Engineer: This site on an HPt domain-containing protein from Endozoicomonas mixes oily helix surfaces with charged and polar side chains. How does a small binder cover the former while accommodating the latter?

The target sequence is MLDLTNLQQITDGNRAMLNSLLSEFVRTTDSDLKDLANAVSSQQKDLITRLSHRIKGAASIVGASELAELTGELETKGKQAHPDDSSELLNKIIDCYNDVSKEIDLYK

The starting 64-residue minibinder is SGNPLSELKTPEERDRLAQKMADFLTRSRESLKRRGEDTSFVDHLQVRHAEQTREAKAAAKARQ

Modelled complex:
Amino acid sequence: MLDLTNLQQITDGNRAMLNSLLSEFVRTTDSDLKDLANAVSSQQKDLITRLSHRIKGAASIVGASELAELTGELETKGKQAHPDDSSELLNKIIDCYNDVSKEIDLYK
Amino acid sequence: SGNPLSELKTPEERDRLAQKMADFLTRSRESLKRRGEDTSFVDHLQVRHAEQTREAKAAAKARQ
Repeated sequence: MLDLTNLQQITDGNRAMLNSLLSEFVRTTDSDLKDLANAVSSQQKDLITRLSHRIKGAASIVGASELAELTGELETKGKQAHPDDSSELLNKIIDCYNDVSKEIDLYK
Repeated sequence: SGNPLSELKTPEERDRLAQKMADFLTRSRESLKRRGEDTSFVDHLQVRHAEQTREAKAAAKARQ
């Protein structure tokens, strides 16, 4: 679920400004998730950690708290010496992001 | 996609909203740093916002 309360207050309800911010979030997160999926498939722990950390930060800014929480979980897994298979958590992240992206599309 | 600050009707409204956005991005960056979180998205937005502000001011001046 996407909570736009803070961004709407900051933009004074200016829809063009809010849409610009959300479009940048979608553009950059589409790219980061593609890279994250490749990193998970290739078992690249450092890249999994860095990309999860980056998506988490962006999700926090736009009010996508569940996405931030799930990517935080994956970031923690990437720091483990012997991480479990990350595919299930990645699928949850993708499903959550798809829901967030749909909410953004409906808002625009 | 256009520059949302260029859509505002008065310089006063544009400058106020531009400042509110700049302040928000600064606070967000500081908050992320305190939590040890990545600032890349906010860093990107700060650069983009500064550019949009300059463009909107230049466009308004050219119309004078």

Analyst: It brings two helices and their neighbouring loops to the site. Every structure and outcome here is a model's prediction, plausible but unverified by measurement. Each trial changes the binder and is compared with the incumbent, the best design so far.

Engineer: True or false: L32I changes predicted binding very little.

Analyst: False; it deteriorates. Leucine and isoleucine at this first-helix position both rest against target I61, so the contacts don't explain it. Branching nearer the backbone may suit the helix less well.

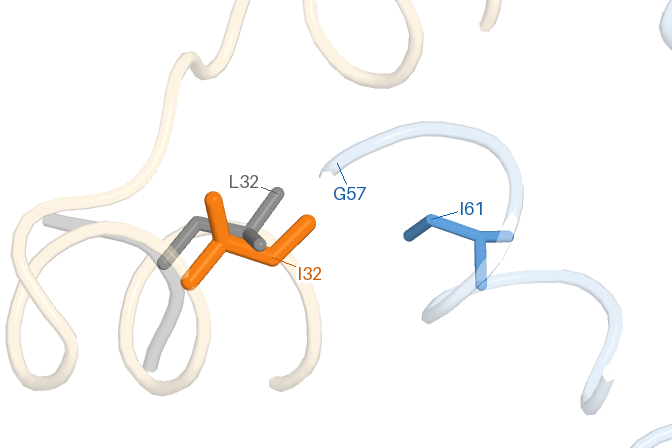
L32I beside target G57 and I61, with the old side chain gray, the new one orange and target residues blue. Each close-up shows one of several predicted models, with close polar atoms joined by dashes; a bond that most other predictions lack is treated as absent in the text.

Engineer: What would you anticipate from R48H?

Analyst: Essentially no predicted difference. In the second helix, arginine hydrogen-bonds to target S20 and forms a salt bridge with E24. Histidine merely lies against E24, suggesting those polar links add little.

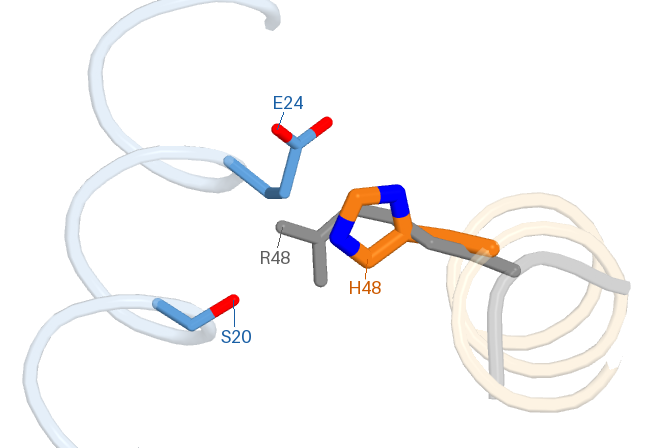
R48H with target S20 and E24.

Engineer: Is binding preserved, improved or reduced following R48K?

Analyst: Preserved, in the model. Lysine keeps the salt bridge to target E24 but loses the S20 bond. The position seems tolerant, and arginine stays.

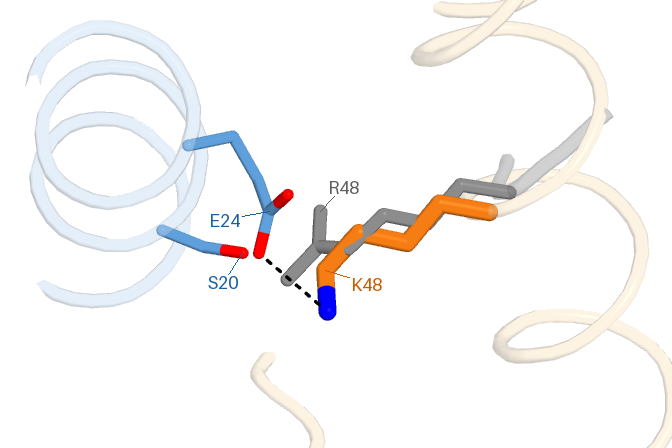
R48K with target S20 and E24.

Engineer: Do L5F and E37Y together disrupt association?

Analyst: Yes, it is predicted to weaken. In the opening loop, phenylalanine meets target M17 as leucine did. Between the helices, tyrosine trades glutamate's target H53 contact and K56 salt bridge for packing against K56 and S60. Binder L17 also leaves target D12. Either change could be responsible.

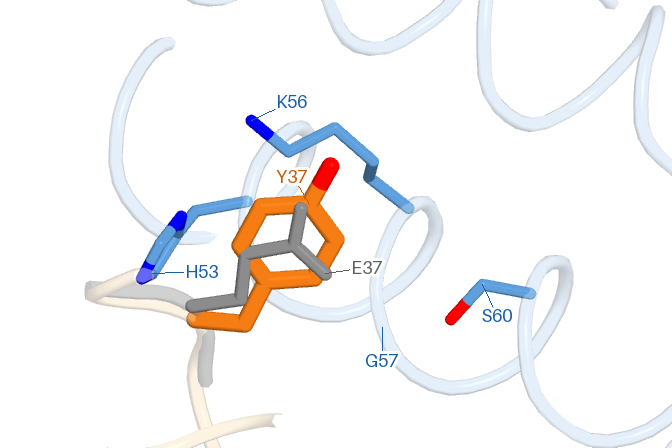
E37Y with target H53, K56, G57 and S60.

Engineer: What do you expect L45R to do to binding strength?

Analyst: Probably weaken it. This second-helix leucine lies against target L21 and E24. With arginine the binder sits differently, and the new side chain reaches target I10, bonding to its backbone. A charge seems poorly suited to the original oily contact.

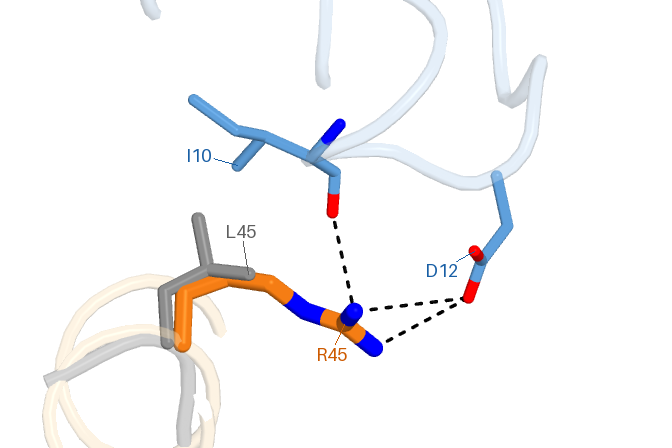
L45R with target I10 and D12, the old binder overlaid on the new pose.

Engineer: Is R27Q an upgrade over the incumbent?

Analyst: No, a predicted sideways move. This first-helix arginine only grazes target I10, and glutamine makes no lasting contact, so little appears to be at stake.

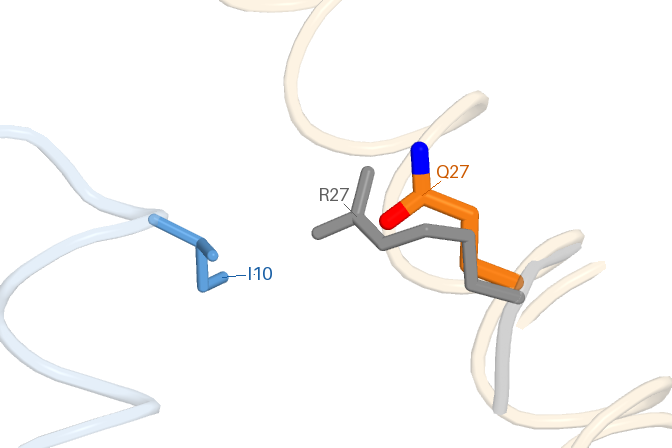
R27Q near target I10.

Engineer: True or false: D38S makes little difference.

Analyst: False; predicted binding improves, and this becomes the incumbent. Serine, in the connecting loop, keeps the backbone hydrogen bond and packing with target H53 while dropping the R54 contact. That doesn't explain the gain, though a small neutral residue may be cheaper to shield from water.

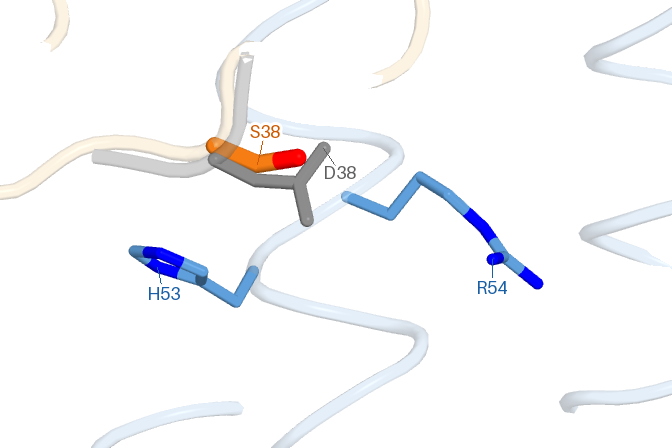
D38S with target H53 and R54.

Engineer: What outcome would you anticipate for L17M?

Analyst: Much the same predicted binding, so leucine stays. Both residues at this first-helix position touch target T11 and M17, with methionine exchanging N14 for D12. Binder K20 loses its bond to the target Q9 backbone, at no evident net cost.

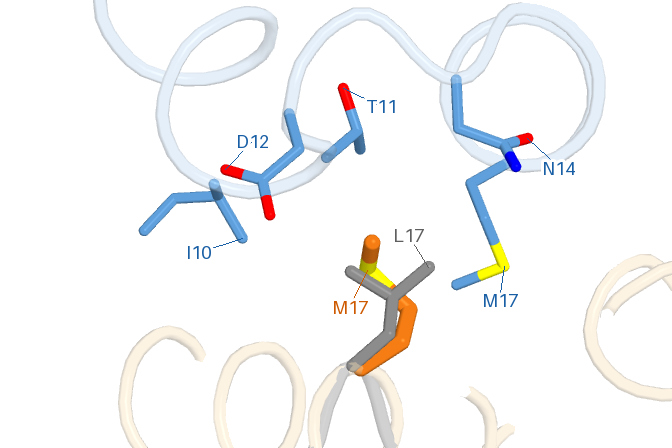
L17M with target I10, T11, D12, N14 and M17.

Engineer: Does L5I preserve, improve or reduce binding?

Analyst: The model says it reduces it. Isoleucine only brushes target M17, which leucine covers. Binder P4 also loses target S20, and binder K20 its bond to Q9. Shape evidently matters here as well as oiliness.

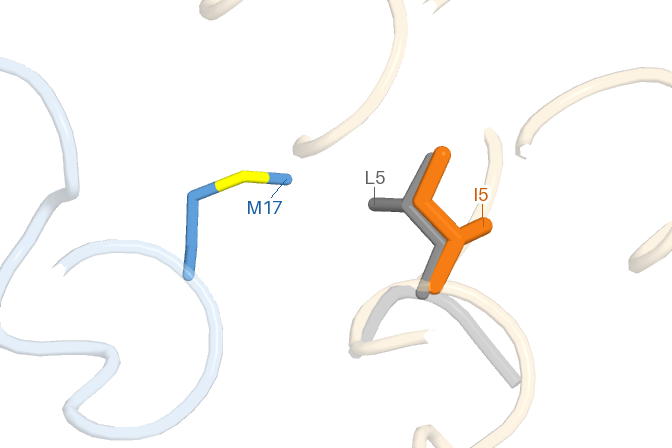
L5I with target M17.

Engineer: Does P4L disrupt association?

Analyst: Yes, severely, by prediction. Proline nestles against target A16, M17 and S20. Leucine holds none of them, and neighbouring binder L5 loses target M17 too. Proline's rigid ring may keep the opening loop in place.

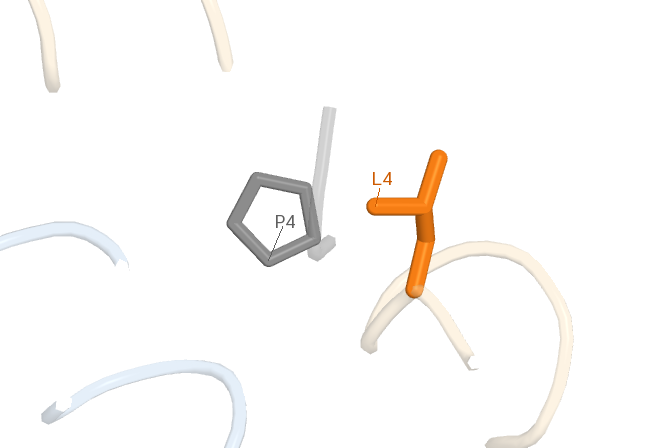
P4L, with the old binder overlaid on the new pose and no target residue near enough to draw.

Engineer: What should L5V with H44Q do to binding?

Analyst: Probably weaken it greatly. The incumbent's L5 covers target M17, while its second-helix H44 hydrogen-bonds to target E24 and R27. The variant has no reliable modelled placement, so I can neither describe new contacts nor divide the blame.

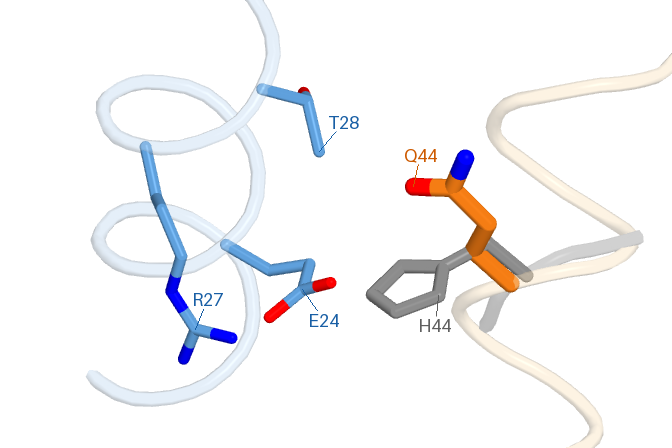
H44Q with target E24, R27 and T28.

Engineer: Is K20R an upgrade?

Analyst: Yes, a predicted upgrade, and the new incumbent. This first-helix lysine bonds to the target Q9 backbone, touches I10 and pairs with D12. Arginine gives up that salt bridge but bonds to the backbones of both Q9 and I10. Its broad tip carries several hydrogen-bond donors, which may suit neighbouring backbone carbonyls.

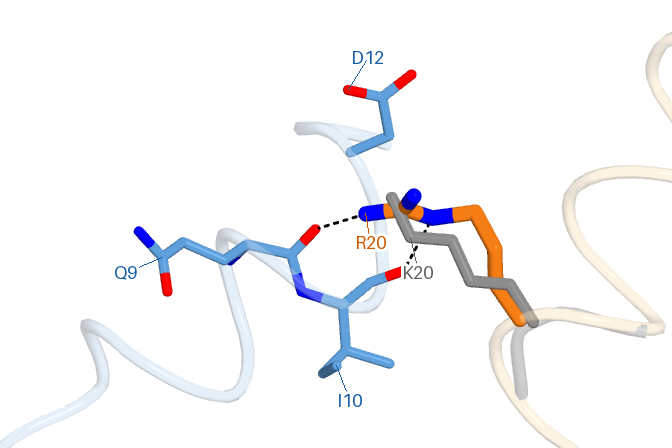
K20R with target Q9, I10 and D12.

Engineer: True or false: L5R with L17R leaves binding much as it is.

Analyst: False; predicted binding deteriorates sharply, and the model finds no convincing placement. Both leucines cover target M17, and binder L17 also touches target N14. Crowding charges around an oily methionine is a plausible cause, though neither change is isolated.

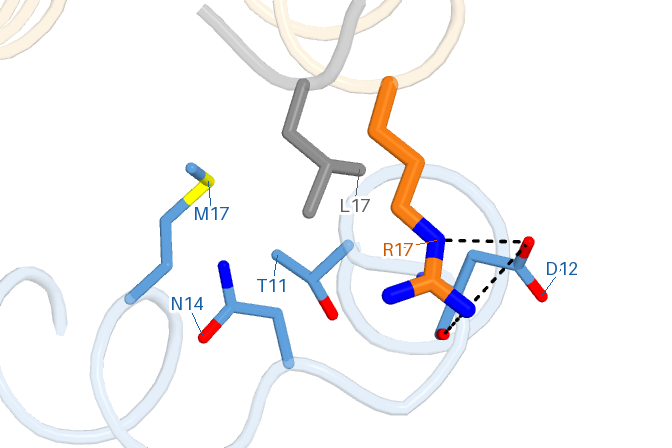
L17R with target T11, D12, N14 and M17.

Engineer: What would you anticipate from M21K?

Analyst: A large predicted decline. This first-helix methionine contacts target M17 and L21, whereas lysine retains only M17. Binder R20 gains contact with target D12, but that apparently cannot offset lost packing and a charge among nonpolar side chains.

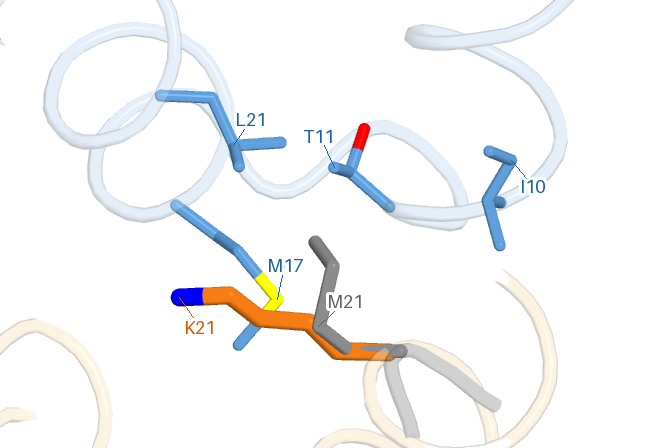
M21K with target I10, T11, M17 and L21.

Engineer: Is binding preserved, improved or reduced after H44N?

Analyst: Reduced, in the prediction. Histidine's hydrogen bonds to target E24 and R27 vanish, and asparagine only skims E24 and T28, perhaps lacking the reach or geometry. Binder L17 picks up target T11 and binder F41 picks up V62, without making up the loss.

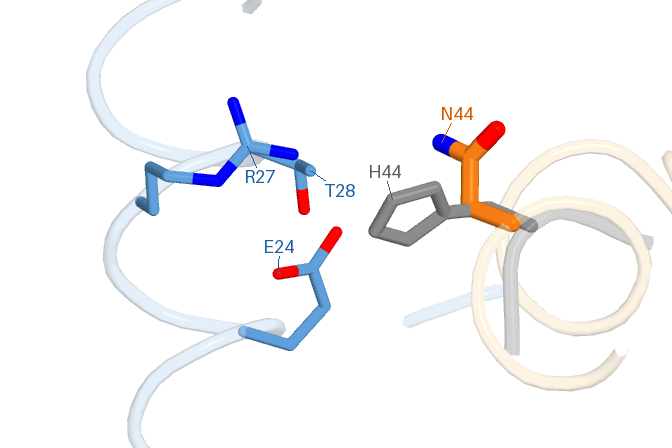
H44N with target E24, R27 and T28.

Engineer: Do R35K and E37I disrupt association?

Analyst: No, it is predicted to be unaffected, and the incumbent stands. At the first helix's end, arginine scarcely reaches target S60, and lysine has no stable contact. Isoleucine replaces the salt bridge to target K56 with packing. That bridge looks dispensable, at least in this combination.

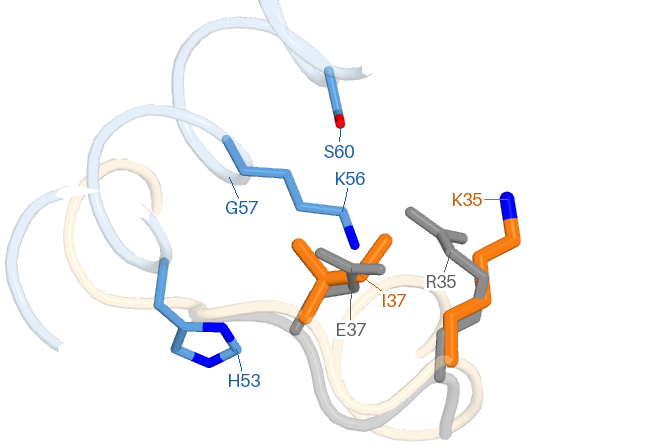
E37I and R35K with target H53, K56, G57 and S60.

Engineer: What do you expect of P4F with L17M?

Analyst: Probably weaker binding. Phenylalanine keeps target A16 and M17 but loses S20, and the new methionine keeps target N14 but loses M17. Despite some added contacts elsewhere, binder L5 also leaves target M17, and binder H44 loses its bond to target R27. L17M alone was neutral in an earlier incumbent, which casts suspicion on P4F without proving it.

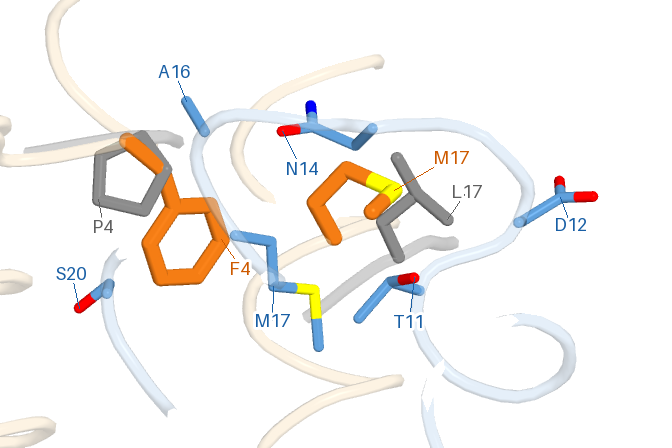
P4F and L17M with target T11, D12, N14, A16, M17 and S20.

Engineer: Is P11A with M21L an upgrade?

Analyst: Yes, a predicted upgrade, and both are kept. Binder position 11, in the first helix, has no sustained target contact either way. The new leucine meets target M17 and L21 just as methionine does, while binder L17 gains target T11 and binder R20 gains D12. Alanine might favor the helix, or leucine might fit more snugly, but neither can be credited alone.

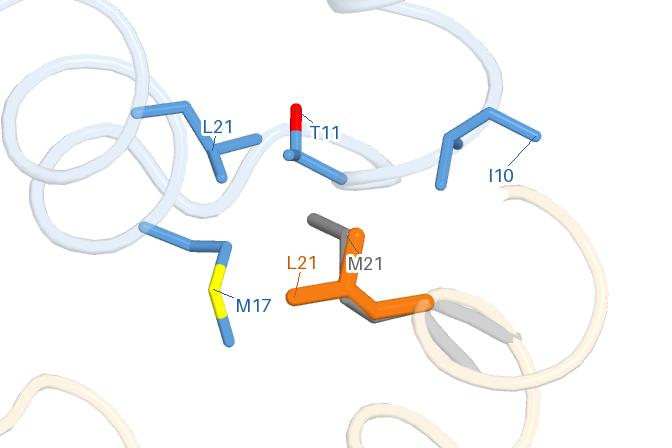
M21L with target I10, T11, M17 and L21.

Engineer: Which design is best overall?

Analyst: That last one, carrying P11A, K20R, M21L and D38S. It is predicted to bind far better than the start, with a confidently modelled interface.

Its sequence is SGNPLSELKTAEERDRLAQRLADFLTRSRESLKRRGESTSFVDHLQVRHAEQTREAKAAAKARQ

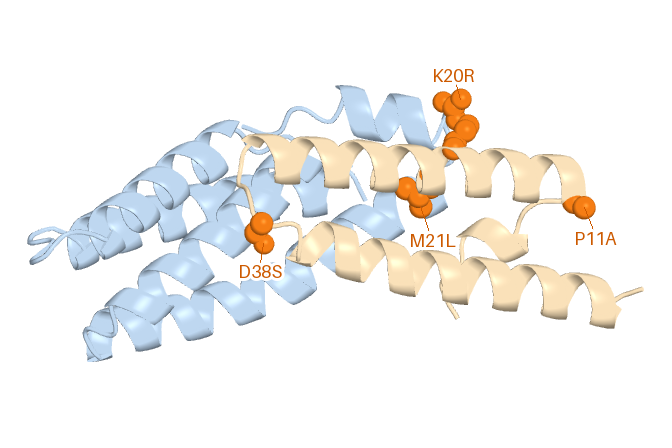
The final complex, with the target pale blue, the binder pale orange and side chains differing from the start as orange spheres.

Engineer: So what does this target want from a binder?

Analyst: The predictions favor nonpolar cover for target M17 and L21, supplied by proline at binder position 4 and leucines at 5, 17, 21 and 45. Binder F24, L32, F41 and V42 extend that cover over target L7, I10, F25, A58 and I61, though of those binder residues only L32 is varied.

Around that core, they favor arginine at binder position 20 for the target Q9 and I10 backbone, histidine at 44 for target E24, and serine at 38 beside target H53. Binder positions 27 and 48 look forgiving. They disfavor replacing binder P4, shortening H44, swapping leucine for isoleucine at 5 or 32, and putting positive charges into the oily contacts, particularly at 21 and 45.